The target was a bacterial heme iron utilization protein, possibly a single domain of it: MSQLSDFTIEEKTRMIEHMNDDHSDACLLYVQHYGEHIDAVNAKMINITRVQMDIEAVRSDGDVFNYTYEFEAPLKSVEHAAKHLAEMVYSVTDNKQL

The starting binder was a nanobody, numbered sequentially along its chain: DVQLVESGGGLVHPGGSLRLSCAASGRTFFILNVGWFRQAPGKDREFVAAIDAFFGFTYYADSVQGRFTISRDNDKNSVYLQMNSLKPEDTAVYYCAAQRAYDFDFADGDFHYWGRGTQVTVSS

Structure prediction before any mutation:
Amino acid sequence: MSQLSDFTIEEKTRMIEHMNDDHSDACLLYVQHYGEHIDAVNAKMINITRVQMDIEAVRSDGDVFNYTYEFEAPLKSVEHAAKHLAEMVYSVTDNKQL
Amino acid sequence: DVQLVESGGGLVHPGGSLRLSCAASGRTFFILNVGWFRQAPGKDREFVAAIDAFFGFTYYADSVQGRFTISRDNDKNSVYLQMNSLKPEDTAVYYCAAQRAYDFDFADGDFHYWGRGTQVTVSS
Repeated sequence: MSQLSDFTIEEKTRMIEHMNDDHSDACLLYVQHYGEHIDAVNAKMINITRVQMDIEAVRSDGDVFNYTYEFEAPLKSVEHAAKHLAEMVYSVTDNKQL
Repeated sequence: DVQLVESGGGLVHPGGSLRLSCAASGRTFFILNVGWFRQAPGKDREFVAAIDAFFGFTYYADSVQGRFTISRDNDKNSVYLQMNSLKPEDTAVYYCAAQRAYDFDFADGDFHYWGRGTQVTVSS
């Protein structure tokens, strides 16, 4: 029985670039809502693994900090990652009926 | 809430190319997976291609792999299907469709927003 290795460098680069280029608002939402850092004003993804994502954020006073979100279960694939990150956004936005 | 409008269909000779466009209205485009389906007369609607919202990965039916390319431009709220080396069996109405990014199952019953379709005819 083989153990899943981490995402490849190519996979991580694609995920991080797309999140930062097109979904910086989602990155901020993760920090604000799931990390309970409501004072964060900017965020970008700096790493993602099967078990966690790391987000660099900036507070309104200019302070820079890192937030790590640990997934409840390891991500099985890049498709699973896409689904899970999307679920996290919709869970917040659907609850607000936006 | 989301409206999808296809364009770019037409008549082309075998071996030719067409580029289909799907323009989306509304602010939620960037969190939708978008795909193309097609339906020929007397046949079931079939999956052609899809591109996911968050990471831009692409998926293709076996019958179009290597000939068709799906892409998206979030700044223009648009998805494109470049169709090369067209064959008569590609003749169909092509539909743009979208699903929430977490659905991530490309059966036609899992797409909830649909365009009206654009006709592609490949004939001598």

Every effect described here came from comparing computer-predicted complexes, so neither the structures nor the outcomes were measured.

The first design changed R to Y at position 100, in the binder's CDR3, and was predicted to be severely damaging. The arginine had rested against target Y90. With tyrosine there, the nanobody could not be placed reliably on the target, which left no contacts to explain the loss.

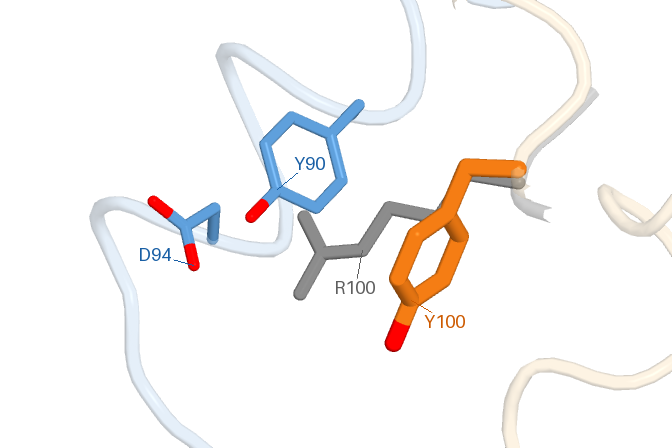
R to Y at binder position 100 is shown near target Y90 and D94, with the old side chain gray, the new one orange and target residues blue. These views use one predicted model apiece and draw its polar contacts as dashes; the description keeps to bonds found in a majority of the models.

Changing D to P at position 103, also in CDR3, was predicted to be very damaging. The aspartate had made no consistent contact with the target, yet the variant had no dependable binding pose. Proline restricts the backbone and may have disturbed the loop's shape.

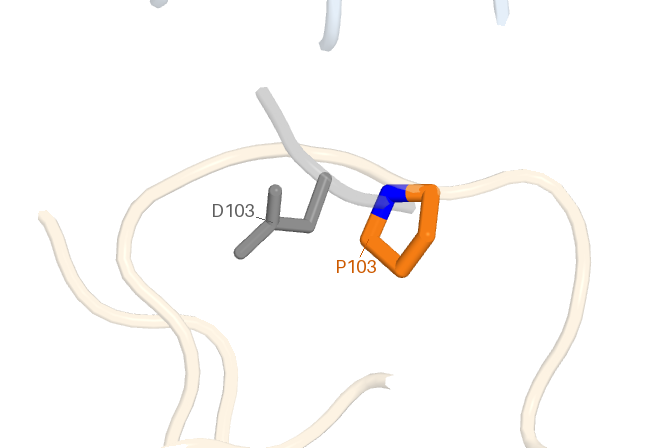
D to P at position 103 is overlaid on the earlier pose, with no target residue close enough to draw.

Next door, F to K at position 104 was also predicted to be highly damaging. The phenylalanine had packed against target E79 and A82, whereas the lysine variant's placement was uncertain. Although lysine could in principle pair with glutamate, the broad ring probably mattered more.

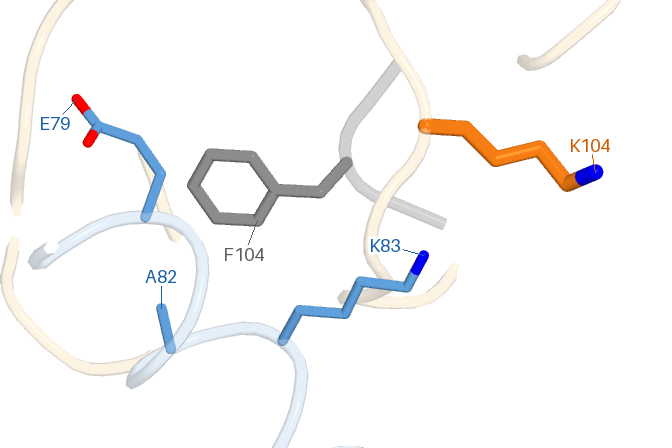
F to K at position 104 is overlaid on the earlier pose beside target E79, A82 and K83.

In CDR2, F to E at position 55 came out as severely damaging in the prediction. The ring had nestled among target M15, M19, A81 and A82, while its backbone hydrogen-bonded to target R14 and H18. No trustworthy pose remained, plausibly because burying a charge in such a nonpolar pocket is costly.

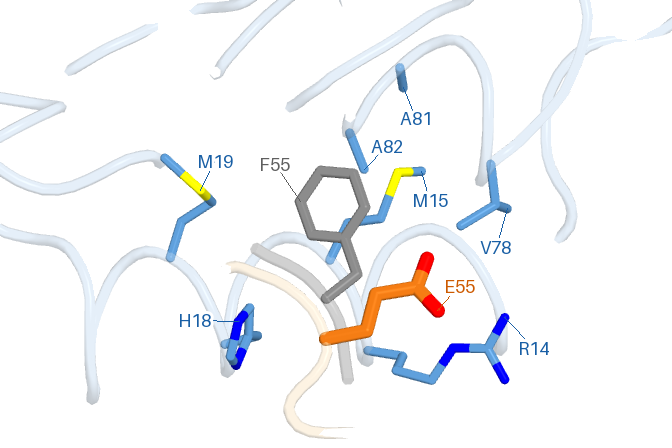
F to E at position 55 is shown with target R14, M15, H18, M19, V78, A81 and A82.

The mutation I to Y at position 31, in CDR1, was predicted to be advantageous. Isoleucine had touched target Y90 and made a backbone hydrogen bond to it. Tyrosine kept both contacts, added packing on target H23 and hydrogen-bonded to target D25. A long ring with a polar tip seemed well suited to bridging these residues, and this design became the running best.

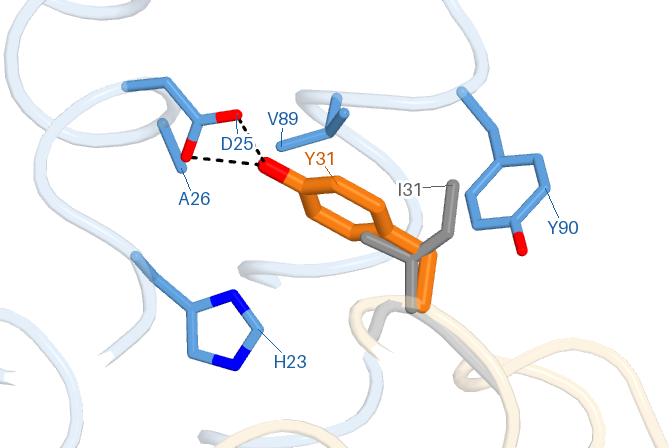
I to Y at position 31 is shown with target H23, D25, A26, V89 and Y90.

On that background, F to L at position 55 was predicted to be strongly damaging. Leucine still met target M15, M19, A81 and A82, but lost target L85 and both backbone hydrogen bonds. Binder Y59 also lost its bond to target E79, though neighbouring residues gained some packing. Being hydrophobic was apparently not enough, and the pocket seemed to need the ring's size and shape.

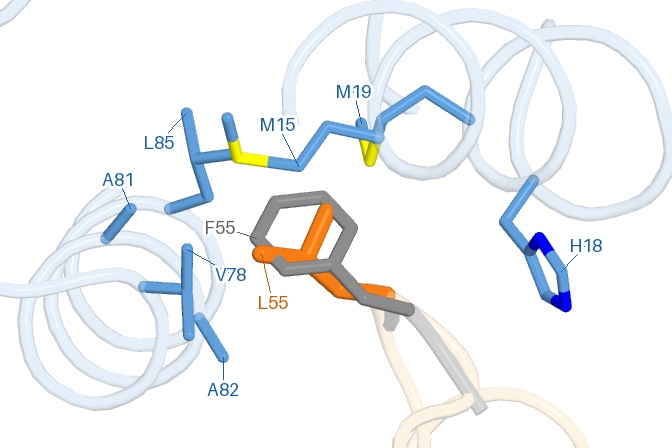
F to L at position 55 is shown with target M15, H18, M19, V78, A81, A82 and L85.

R to Y at position 100 then returned, now alongside binder Y31, and the prediction was advantageous. Like arginine, tyrosine packed on target Y90, and binder Y102 gained a backbone hydrogen bond to target K83. The same mutation had been severely damaging in the starting nanobody, so its value depended on context. Perhaps Y31 steadied the pose enough for a second ring to settle against Y90. The running best now carried both tyrosines.

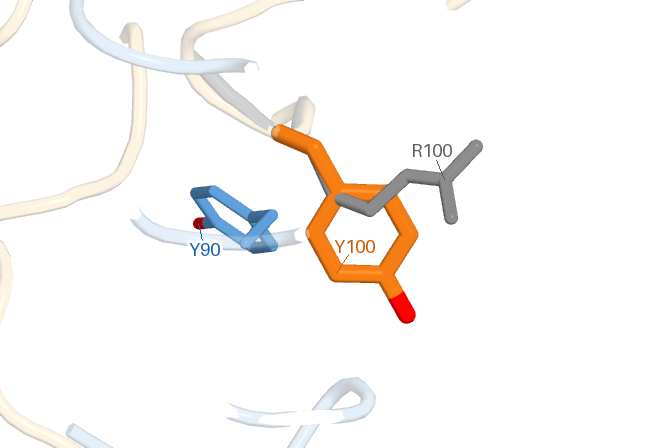
R to Y at position 100 is shown beside target Y90.

For Y to W at position 102, in CDR3, the predicted effect was damaging. Tryptophan retained the packing on target A86, E87 and Y90 and reached target L98, but gave up the backbone bond to target K83. Hydrogen bonds from binder F30 and Y31 disappeared too. The bulkier ring may have nudged CDR1 out of place, a cost that extra packing by binder F57 did not repay.

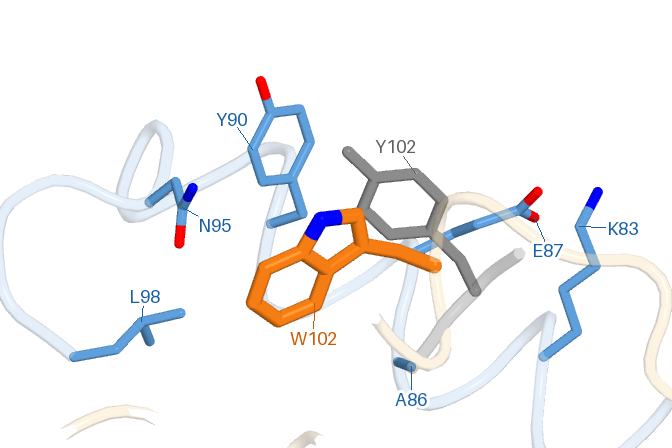
Y to W at position 102 is shown with target K83, A86, E87, Y90, N95 and L98.

The next design, Y to R at position 31, was predicted to be damaging. Arginine formed a salt bridge with target D25 and a hydrogen bond to target H23. However, it surrendered the tyrosine's packing on target H23, V89, Y90 and L98, along with the backbone bond to Y90. The charge pair was apparently worth less than the ring's wide contact.

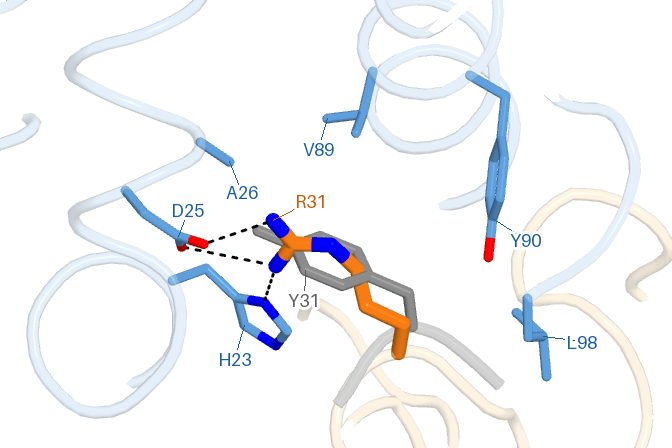
Y to R at position 31 is shown with target H23, D25, A26, V89, Y90 and L98.

Heavy damage was predicted for Y to N at position 59, in CDR2. Tyrosine had both packed against target E79 and hydrogen-bonded to it. Asparagine can also donate hydrogen bonds, but it was probably too short and made no lasting contact. Binder F30, Y102 and F104 lost contacts as well.

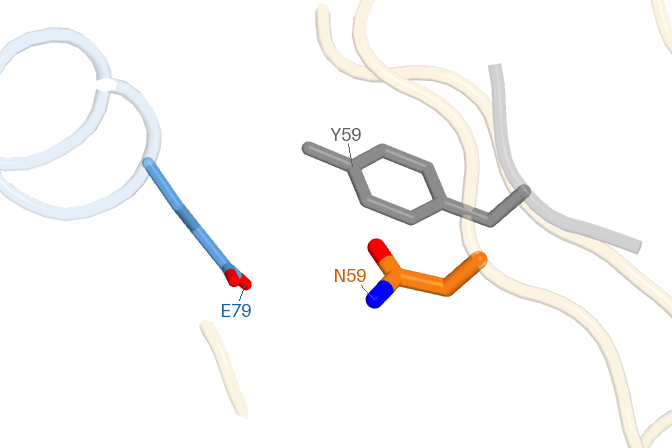
Y to N at position 59 is shown beside target E79.

Adding a hydroxyl, with F to Y at position 54 in CDR2, was predicted to be damaging. The ring stayed on target M19, H23, L85 and A86 but left V89. Binder Y31 and Y100 both lost their packing on target Y90, despite gains elsewhere. This largely nonpolar site may have had no comfortable place for a polar tip.

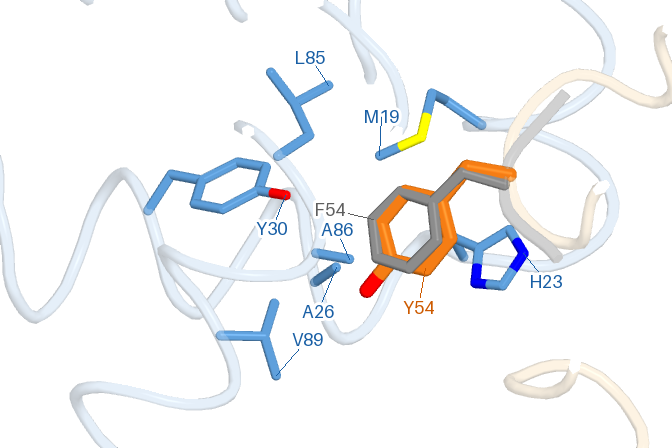
F to Y at position 54 is shown with target M19, H23, A26, Y30, L85, A86 and V89.

In CDR1, F to Y at position 30 was predicted to be tolerated, with essentially no change. Both residues hydrogen-bonded to target H23 through the backbone, which likely explained why the hydroxyl mattered so little. The running best kept its phenylalanine.

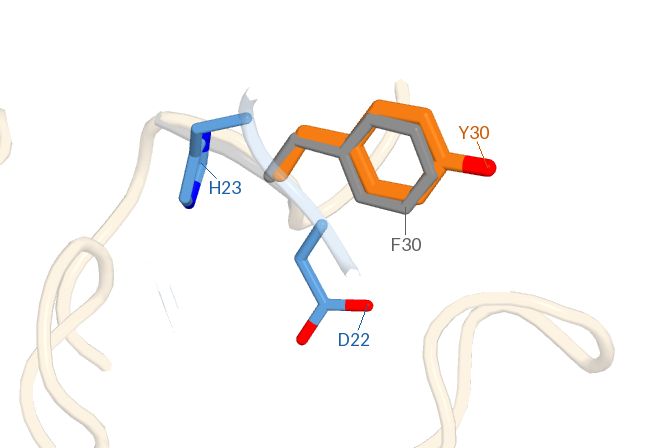
F to Y at position 30 is shown with target D22 and H23.

The prediction for F to V at position 104 was severely damaging. Phenylalanine had covered target E79, A82 and K83, while valine only grazed K83, and binder Y102 lost its backbone bond to that lysine. Together with the earlier lysine mutation, this suggested a need for a large, flat side chain.

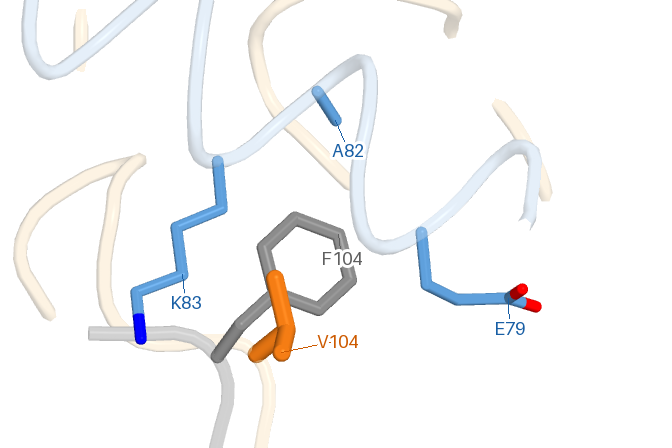
F to V at position 104 is shown with target E79, A82 and K83.

Y to V at position 31 was likewise predicted to be very damaging. The tyrosine had stretched from target H23 and D25 across to V89, Y90 and L98, and without it no reliable pose emerged. Valine presumably lacked the reach, and the loss may have been sharper because binder Y100 seemed to depend on Y31.

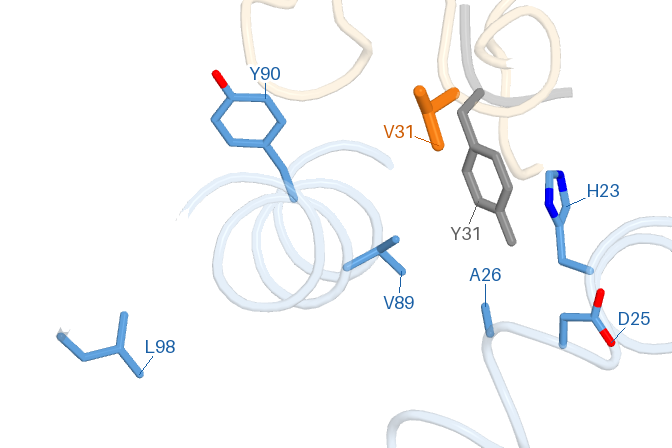
Y to V at position 31 is shown with target H23, D25, A26, V89, Y90 and L98.

Back in CDR2, F to L at position 57 was predicted to be advantageous. The packing moved from target R14 and V78 to V78 and E79. Binder F55 picked up target R14 and V78 while leaving L85, binder F54 traded target V89 for A82, and binder F30 lost its backbone bond. The smaller residue may have let the loop settle better, though this mixed exchange did not clearly explain the gain. L57 joined the running best.

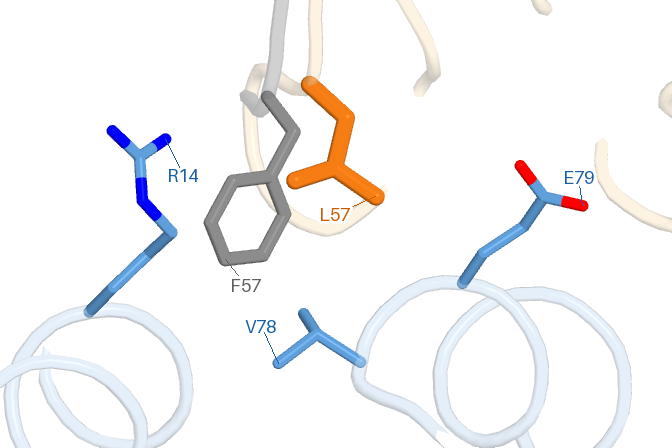
F to L at position 57 is shown with target R14, V78 and E79.

With L57 in place, Y to R at position 31 was again predicted to be damaging. This time arginine paired with target D25 while keeping V89 and the backbone bond to Y90. It still lost the packing on target H23, A26, Y90 and L98, and binder R27 let go of L98. Once more, the salt bridge seemed unable to replace the ring.

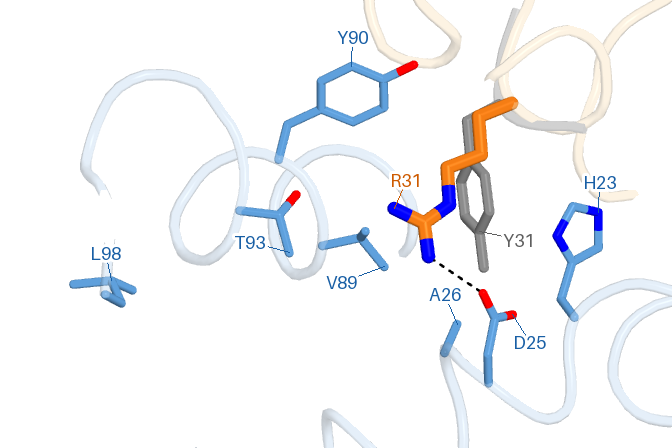
Y to R at position 31 is shown with target H23, D25, A26, V89, Y90, T93 and L98.

The best design overall carried I to Y at position 31, F to L at position 57 and R to Y at position 100. It was predicted to be far better than the start, with a confidently modelled interface.

Its sequence was: DVQLVESGGGLVHPGGSLRLSCAASGRTFFYLNVGWFRQAPGKDREFVAAIDAFFGLTYYADSVQGRFTISRDNDKNSVYLQMNSLKPEDTAVYYCAAQYAYDFDFADGDFHYWGRGTQVTVSS

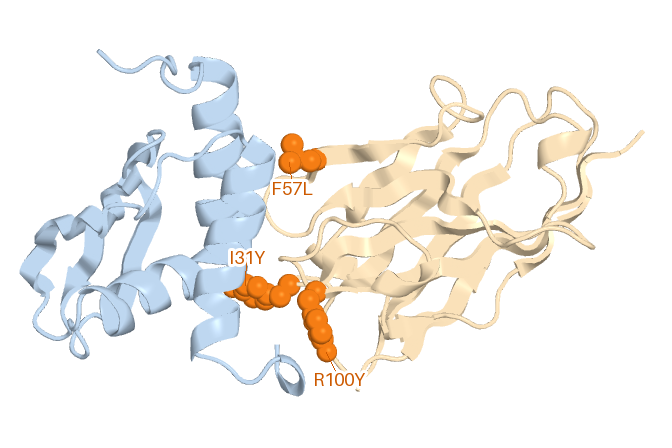
The final complex is shown with the target pale blue, the binder pale orange and the changed side chains as orange spheres.

For this mostly helical site, the predictions favored aromatic side chains at specific binder positions. F54 and F55 filled the nonpolar surface around target M19 and A82, Y59 and F104 covered target E79, and Y31, Y100 and Y102 gathered around target Y90. Tyrosine suited positions 31 and 59, where it could both pack and hydrogen-bond to an acidic residue, and it helped at position 100 only once Y31 was present. Position 57 preferred the smaller leucine, and position 30 accepted either F or Y.

The predictions argued against charged or smaller residues at positions 31, 55 and 104, a short side chain at 59, a hydroxyl at 54, tryptophan at 102 and proline at 103. Above all, they favored side chains that matched the target's shape, even over a new salt bridge.